How can a nanobody grip a surface built largely from strands, where small, aromatic and charged side chains lie close together? Covering nonpolar atoms is favorable, but burying polar ones is costly unless they find partners. Here that surface belongs to a cell division inhibitor protein, or possibly one domain of it. All structures and binding effects below are computed, not measured.

Target sequence: MVHQHYGTQTVNRGAVQPGMLVKHNNSTWTASANARGRLYLHRGIERTYTKDLLVEVYLNGLGNGLSH

Starting nanobody: EVQLLESGGGLVQPGGSLRLSCAASGRISSDAFMAWFRQAPGKERELVSEIIYSDITYYADSVKGRFTISRDNSKNTLYLQMNSLKPEDTAVYYCNAIEFYGDSSYVYWGQGTLVTVSS

Predicted structure:
Amino acid sequence: MVHQHYGTQTVNRGAVQPGMLVKHNNSTWTASANARGRLYLHRGIERTYTKDLLVEVYLNGLGNGLSH
Amino acid sequence: EVQLLESGGGLVQPGGSLRLSCAASGRISSDAFMAWFRQAPGKERELVSEIIYSDITYYADSVKGRFTISRDNSKNTLYLQMNSLKPEDTAVYYCNAIEFYGDSSYVYWGQGTLVTVSS
């Protein structure tokens, strides 16, 4: 669970790496894979994917993507 | 309808190995998300490992380097090779699959297989 972050940044889906925290449908998800035009996400036992070209990622205090 | 049946759980000493199998009754798409989850007593079920397209894998940090997920589409079977087992790996392990069809999905869970790592 993300308890602290320094905002979000919109990035191309292709820039998201496994472990990064993604804001999707007003919830926080962890990226599990990014392949073949799909970004795969999980949240507890829920799993989904997105094909959106732009996605929001949570930032750490250095302005980089927040990872889990 | 697809049914998932896990096997291969048991009692093993720390440092030992086990191989879990999950046989699917019926056909599961090759692009389905297949995964192993685990649940220790008093804890939430957690994702252990996931495989997509039989070659794209994800591992929780706690199991990286020790566990290997694989899938044999010809046998309709998912595997988890567990090496260097630790007491904290003790849990019921669940097989899971998700198939996506457009905006819809079908989610399948197995009944679980118990892994106990103890001296």

Numbering is sequential along each chain, not an antibody scheme. Target residues are always labelled as such; all others belong to the nanobody, whose binding loops are CDR1, CDR2 and CDR3. Each variant is made from and compared with the current lead, initially the starting design, which has no reliable bound pose.

Q: What do Tyr53Phe, Ile56Phe and Tyr58Phe do in CDR2?

A: They are predicted to weaken binding. Two hydroxyls go and a ring is added, but neither design docks reliably, so contacts cannot explain the result.

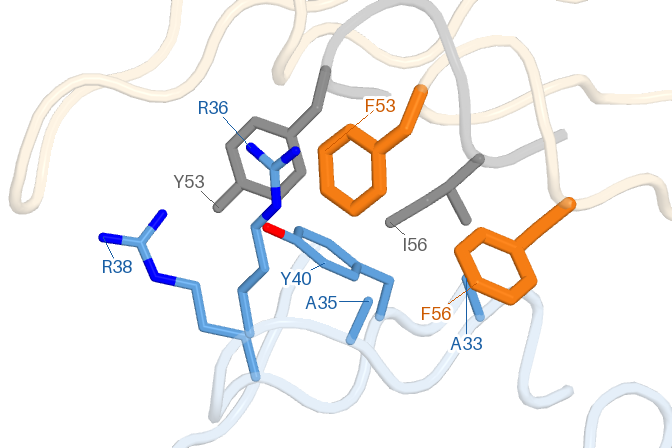
Tyr53Phe and Ile56Phe, with old side chains gray, new ones orange and target residues, including Ala35, Arg36 and Tyr40, blue. The close-ups each come from a single predicted structure, whose polar contacts are dashed; some don't hold up in repeat predictions, and the text doesn't count them.

Q: What about Ile56Phe with Phe33Leu in CDR1 and Phe100Leu in CDR3?

A: This combination is predicted to boost binding and becomes the current lead. A defined pose emerges: Leu33 lies against target Tyr40 and Arg47, Phe56 against target Asn34 and Ala35, and Leu100 against target Thr48 and Tyr49. All three supply nonpolar packing, and none can be credited alone.

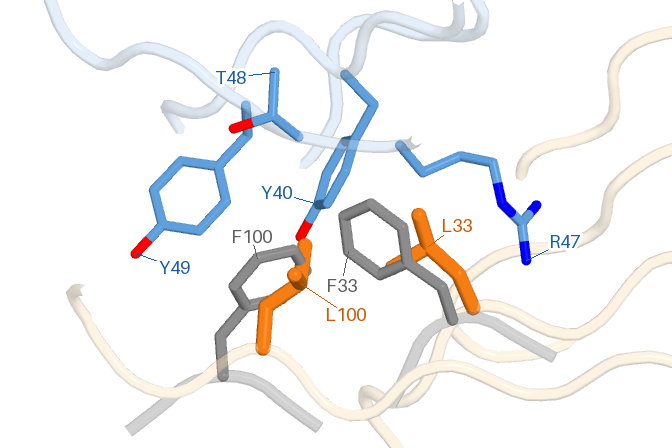
Phe33Leu and Phe100Leu beside target Tyr40, Arg47, Thr48 and Tyr49.

Q: How do Glu50Pro, Tyr53Leu and Tyr58Arg fare in CDR2?

A: They are predicted to be very harmful, leaving no dependable pose. In the lead, Glu50 forms a salt bridge with target Arg47 and a hydrogen bond with target Ser32, and proline can supply neither. Also removed are Tyr53's hydrogen bond to target Tyr40 and the Tyr58 ring that covers target Thr30, Ser32 and His42.

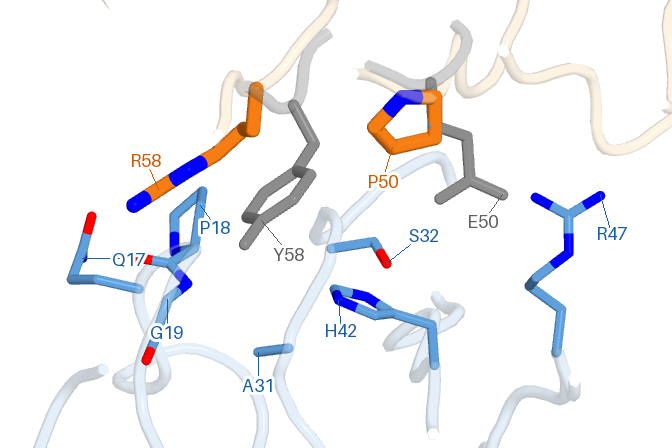
Tyr58Arg and Glu50Pro overlaid on the lead's pose, near target Ser32, His42 and Arg47.

Q: What follows from Leu33Phe and Ala35Ser in CDR1?

A: Binding is predicted to weaken sharply, and docking becomes uncertain. Phenylalanine may be too bulky for leucine's place beside target Tyr40 and Arg47, although serine also adds polarity where Ala35 grazes that arginine.

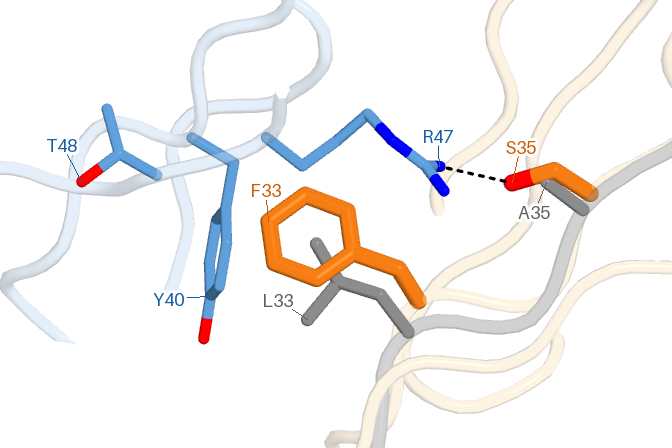
Leu33Phe and Ala35Ser with target Tyr40, Arg47 and Thr48.

Q: What if Tyr53Phe and Tyr58Phe accompany Leu100Phe?

A: The three are predicted to strengthen binding and are carried forward. Phe100 keeps leucine's contacts with target Thr48 and Tyr49 and also reaches target Tyr40 and Arg47. Phe53 gives up the hydrogen bond but touches target Ala35, Arg36 and Tyr40, while Phe58 retains tyrosine's partners. The broader packing may outweigh two other losses, Leu33's contact with target Arg47 and Phe56's with target Asn34.

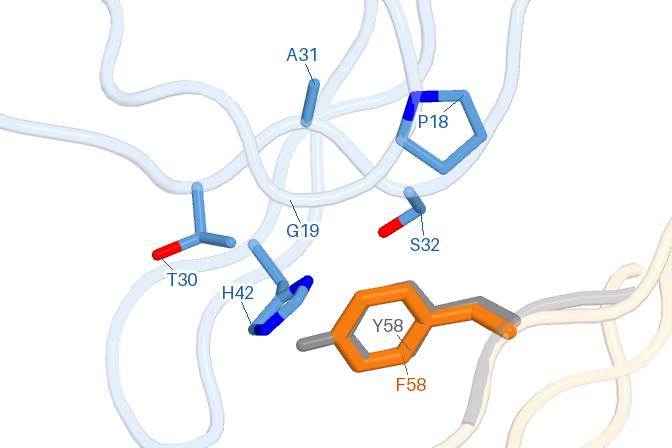
Tyr58Phe beside target Thr30, Ser32 and His42.

Q: What is the effect of Leu33Tyr, Ala35Val and Phe58Leu?

A: They are predicted to diminish binding greatly. Tyr33 gains hydrogen bonds to target Ser32 and the backbone of target Leu41, Asp31 pairs with target Arg38, and Val35 only brushes target Arg47, as alanine does. However, Leu58 hardly reaches target His42, and framework residues Phe37, Arg45 and Leu47 lose target Arg47, Ile45 and His42, respectively. The new polar bonds apparently cannot repay the lost packing.

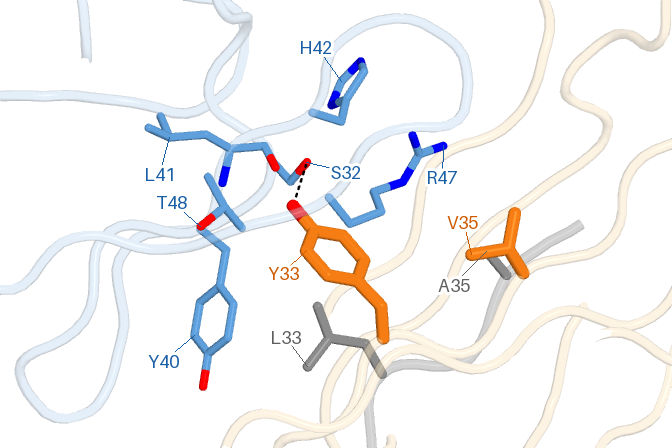
Leu33Tyr and Ala35Val near target Ser32, Tyr40, Leu41 and Arg47.

Q: How about Phe53Ile and Phe56Tyr, with Ile98His in CDR3?

A: Weaker binding is predicted. Ile53 keeps only target Arg36, and Phe58 loses target Thr30 and His42. These losses seem to outweigh gains that include Tyr56 reaching target Arg36 and Glu50 bonding to the backbone of target Ala33. His98, like isoleucine, rests against target Arg47.

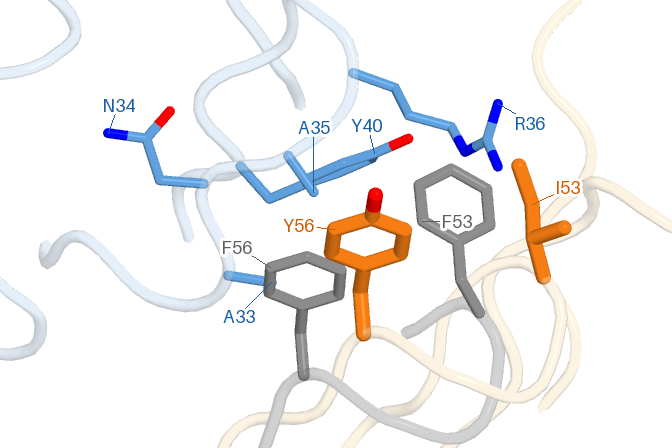
Phe56Tyr and Phe53Ile with target Ala35, Arg36 and Tyr40.

Q: What comes of Leu33Val with Ser104Arg in CDR3?

A: The pair is predicted to be helpful, and both join the current lead. Val33 still meets target Tyr40, and Glu50 adds packing against target Ser32. The smaller valine may let the surfaces settle closer. Position 104 makes no lasting target contact as either residue, but its contribution cannot be excluded.

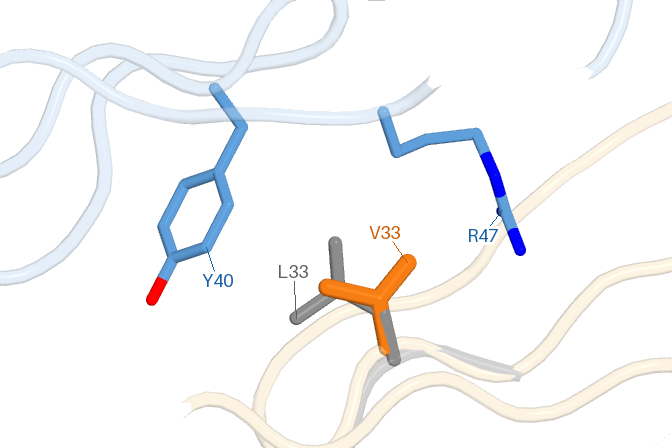
Leu33Val beside target Tyr40 and Arg47.

Q: What do Phe58Tyr, Ile98Leu and Phe100Leu change?

A: They are predicted to weaken binding substantially. Positions 58 and 98 keep their partners, whereas Leu100 holds target Tyr40 and Tyr49 but loses target Arg47 and Thr48. Losing the broad ring is a plausible cause, though the added hydroxyl and altered branching could also matter.

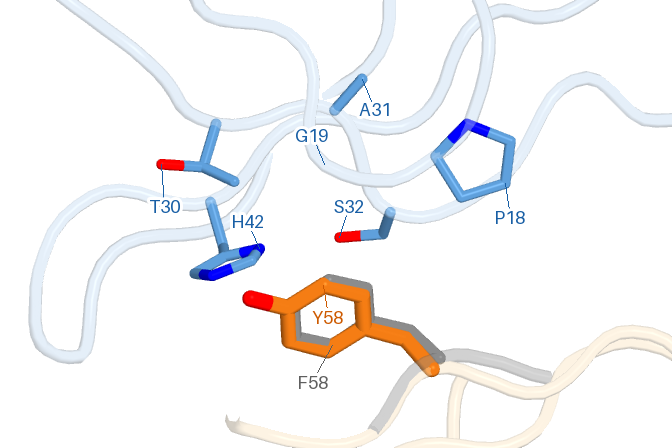
Phe58Tyr near target Thr30, Ser32 and His42.

Q: How does CDR2 take Ile52Arg, Phe53Val and Phe56Leu?

A: Predicted binding diminishes steeply, and the variant cannot be placed with confidence. A charge replaces Ile52's hydrocarbon against target Tyr40, while the rings that cover target Ala35 and Arg36 give way to smaller groups. Either change might undo the fit.

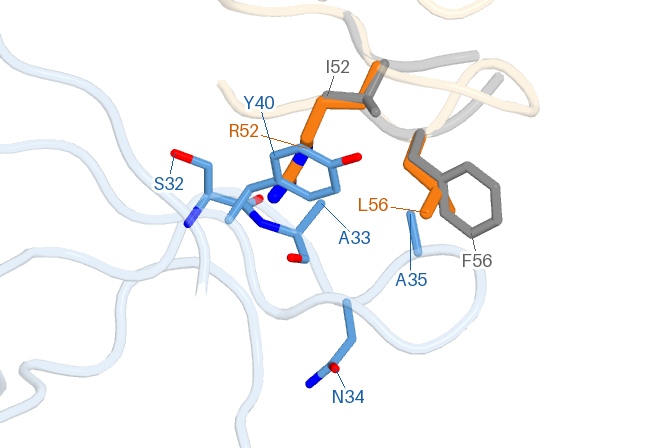
Ile52Arg and Phe56Leu overlaid on the lead's pose, near target Asn34, Ala35 and Tyr40.

Q: What happens with Val33Leu and Phe53Tyr?

A: These reversions are predicted to be harmful. Position 33 still touches target Tyr40, and position 53 target Ala35 and Arg36, so their own contacts offer no explanation. Phe100 loses target Arg47, suggesting an indirect shift.

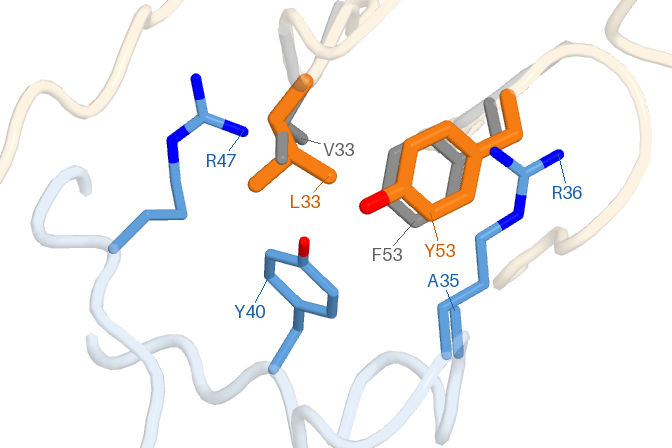
Phe53Tyr and Val33Leu with target Ala35, Arg36, Tyr40 and Arg47.

Q: And Val33Pro, Phe53Gly and Ile98Leu?

A: Together they are predicted to diminish binding severely. Pro33 and Leu98 preserve the contacts at their positions, but glycine has no side chain to cover target Ala35 and Arg36. Glu50 also loses its packing with target Ser32, and Phe100 with target Arg47, consistent with wider loosening.

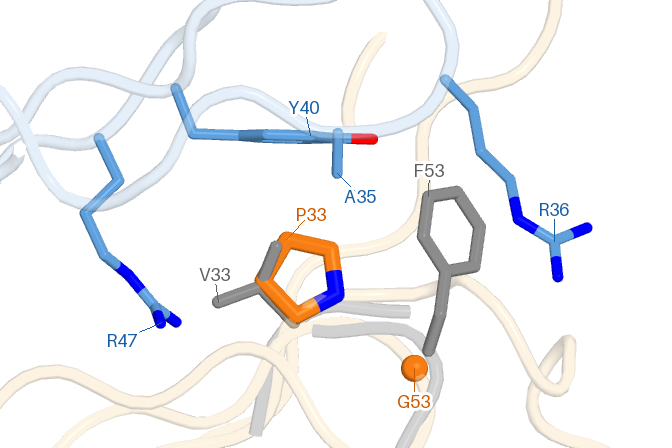
Val33Pro and Phe53Gly near target Ala35, Arg36, Tyr40 and Arg47.

Q: What results from Glu50Gly, Ile52Val and Phe100Glu?

A: Much weaker binding is predicted, with no trustworthy pose. Glycine cannot make Glu50's bonds to target Ser32 and Arg47, and valine offers target Tyr40 less surface. Glutamate at 100 puts a charge where a ring fits, and does not appear to replace the acid lost at 50.

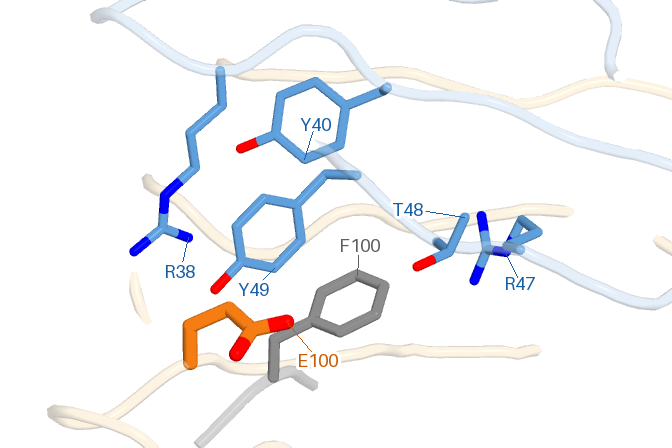
Phe100Glu among target Tyr40, Arg47, Thr48 and Tyr49.

Q: How do Glu50Thr, Phe53Trp and Phe56Leu compare with the lead?

A: They are predicted to be strongly harmful, and no clear binding mode remains. Threonine can form hydrogen bonds, but it is short and lacks the charge to pair with target Arg47. Reshaping both side chains over target Ala35 may add to the cost.

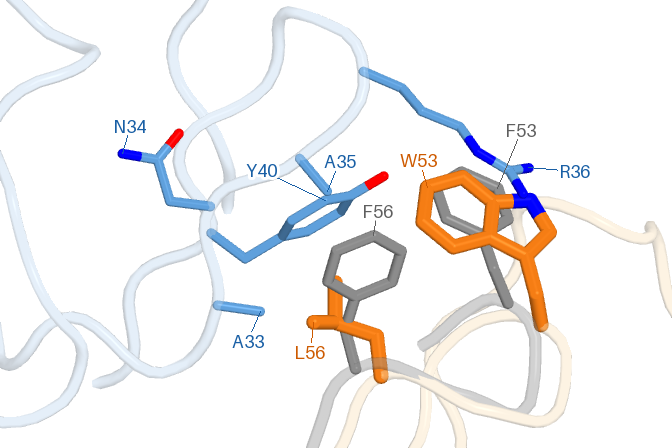
Phe53Trp and Phe56Leu beside target Ala35, Arg36 and Tyr40.

Q: What about Phe56Tyr, Phe58Thr and Phe100Met?

A: Binding is predicted to weaken greatly, leaving the pose unresolved. Tyr56 adds a hydroxyl near target Ala35. Small threonine probably cannot span target Thr30, Ser32 and His42, and flexible methionine may cover target Tyr40 and Tyr49 less well than a flat ring.

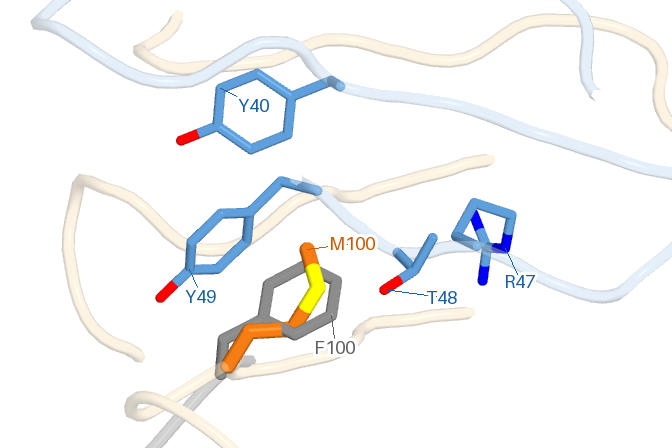
Phe100Met with target Tyr40, Arg47, Thr48 and Tyr49.

Q: What do Val33Ile and Ile98Gly do?

A: They are predicted to diminish binding drastically, and the nanobody has no convincing placement. Isoleucine adds bulk beside target Tyr40, while glycine removes the side chain against target Arg47 and may loosen CDR3.

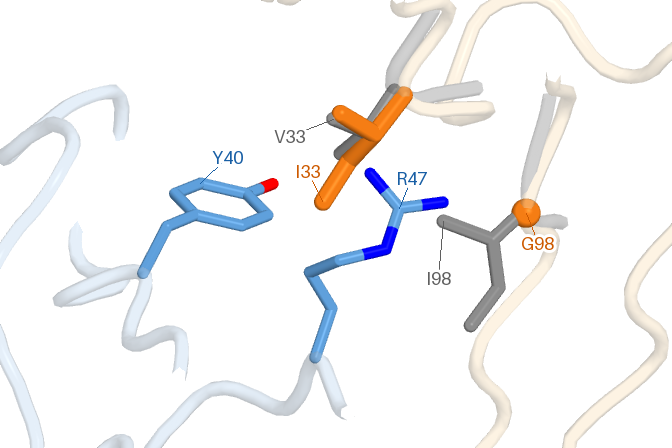
Val33Ile and Ile98Gly near target Tyr40 and Arg47.

The best design overall carries Phe33Val, Tyr53Phe, Ile56Phe, Tyr58Phe and Ser104Arg. It is predicted to bind far more strongly than the start, with moderate confidence in its modelled interface.

Final sequence: EVQLLESGGGLVQPGGSLRLSCAASGRISSDAVMAWFRQAPGKERELVSEIIFSDFTFYADSVKGRFTISRDNSKNTLYLQMNSLKPEDTAVYYCNAIEFYGDRSYVYWGQGTLVTVSS

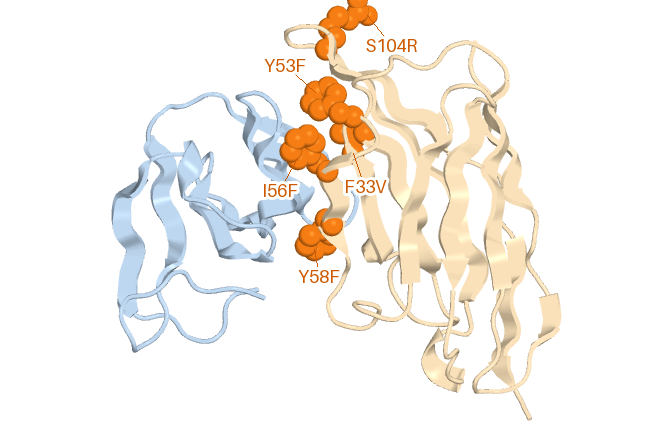
The final complex, with the target pale blue, the nanobody pale orange and side chains that differ from the start as orange spheres.

The predictions favor a binder that surrounds target Arg47 and Tyr40 with a few polar partners and plenty of nonpolar surface. Glu50 supplies an acid for target Arg47 and Ser32, Asn96 adds a hydrogen bond to that arginine, and Phe37 and Ile98 lie against it. Compact Val33 and aliphatic Ile52 suit target Tyr40. Phenylalanine is favored at 100 to span target Tyr40 and Arg47 through Tyr49, at 53 and 56 around target Ala35, and at 58 over target Thr30, Ser32 and His42. In the framework, Phe37, Arg45 and Trp109 meet target Ile45, and Leu47 meets target His42.

Because the mutations come in groups, each preference is an inference. The predictions argue against removing the acid at 50, putting a ring at 33, shrinking the interface phenylalanines, or accepting extra hydrogen bonds at the expense of packing.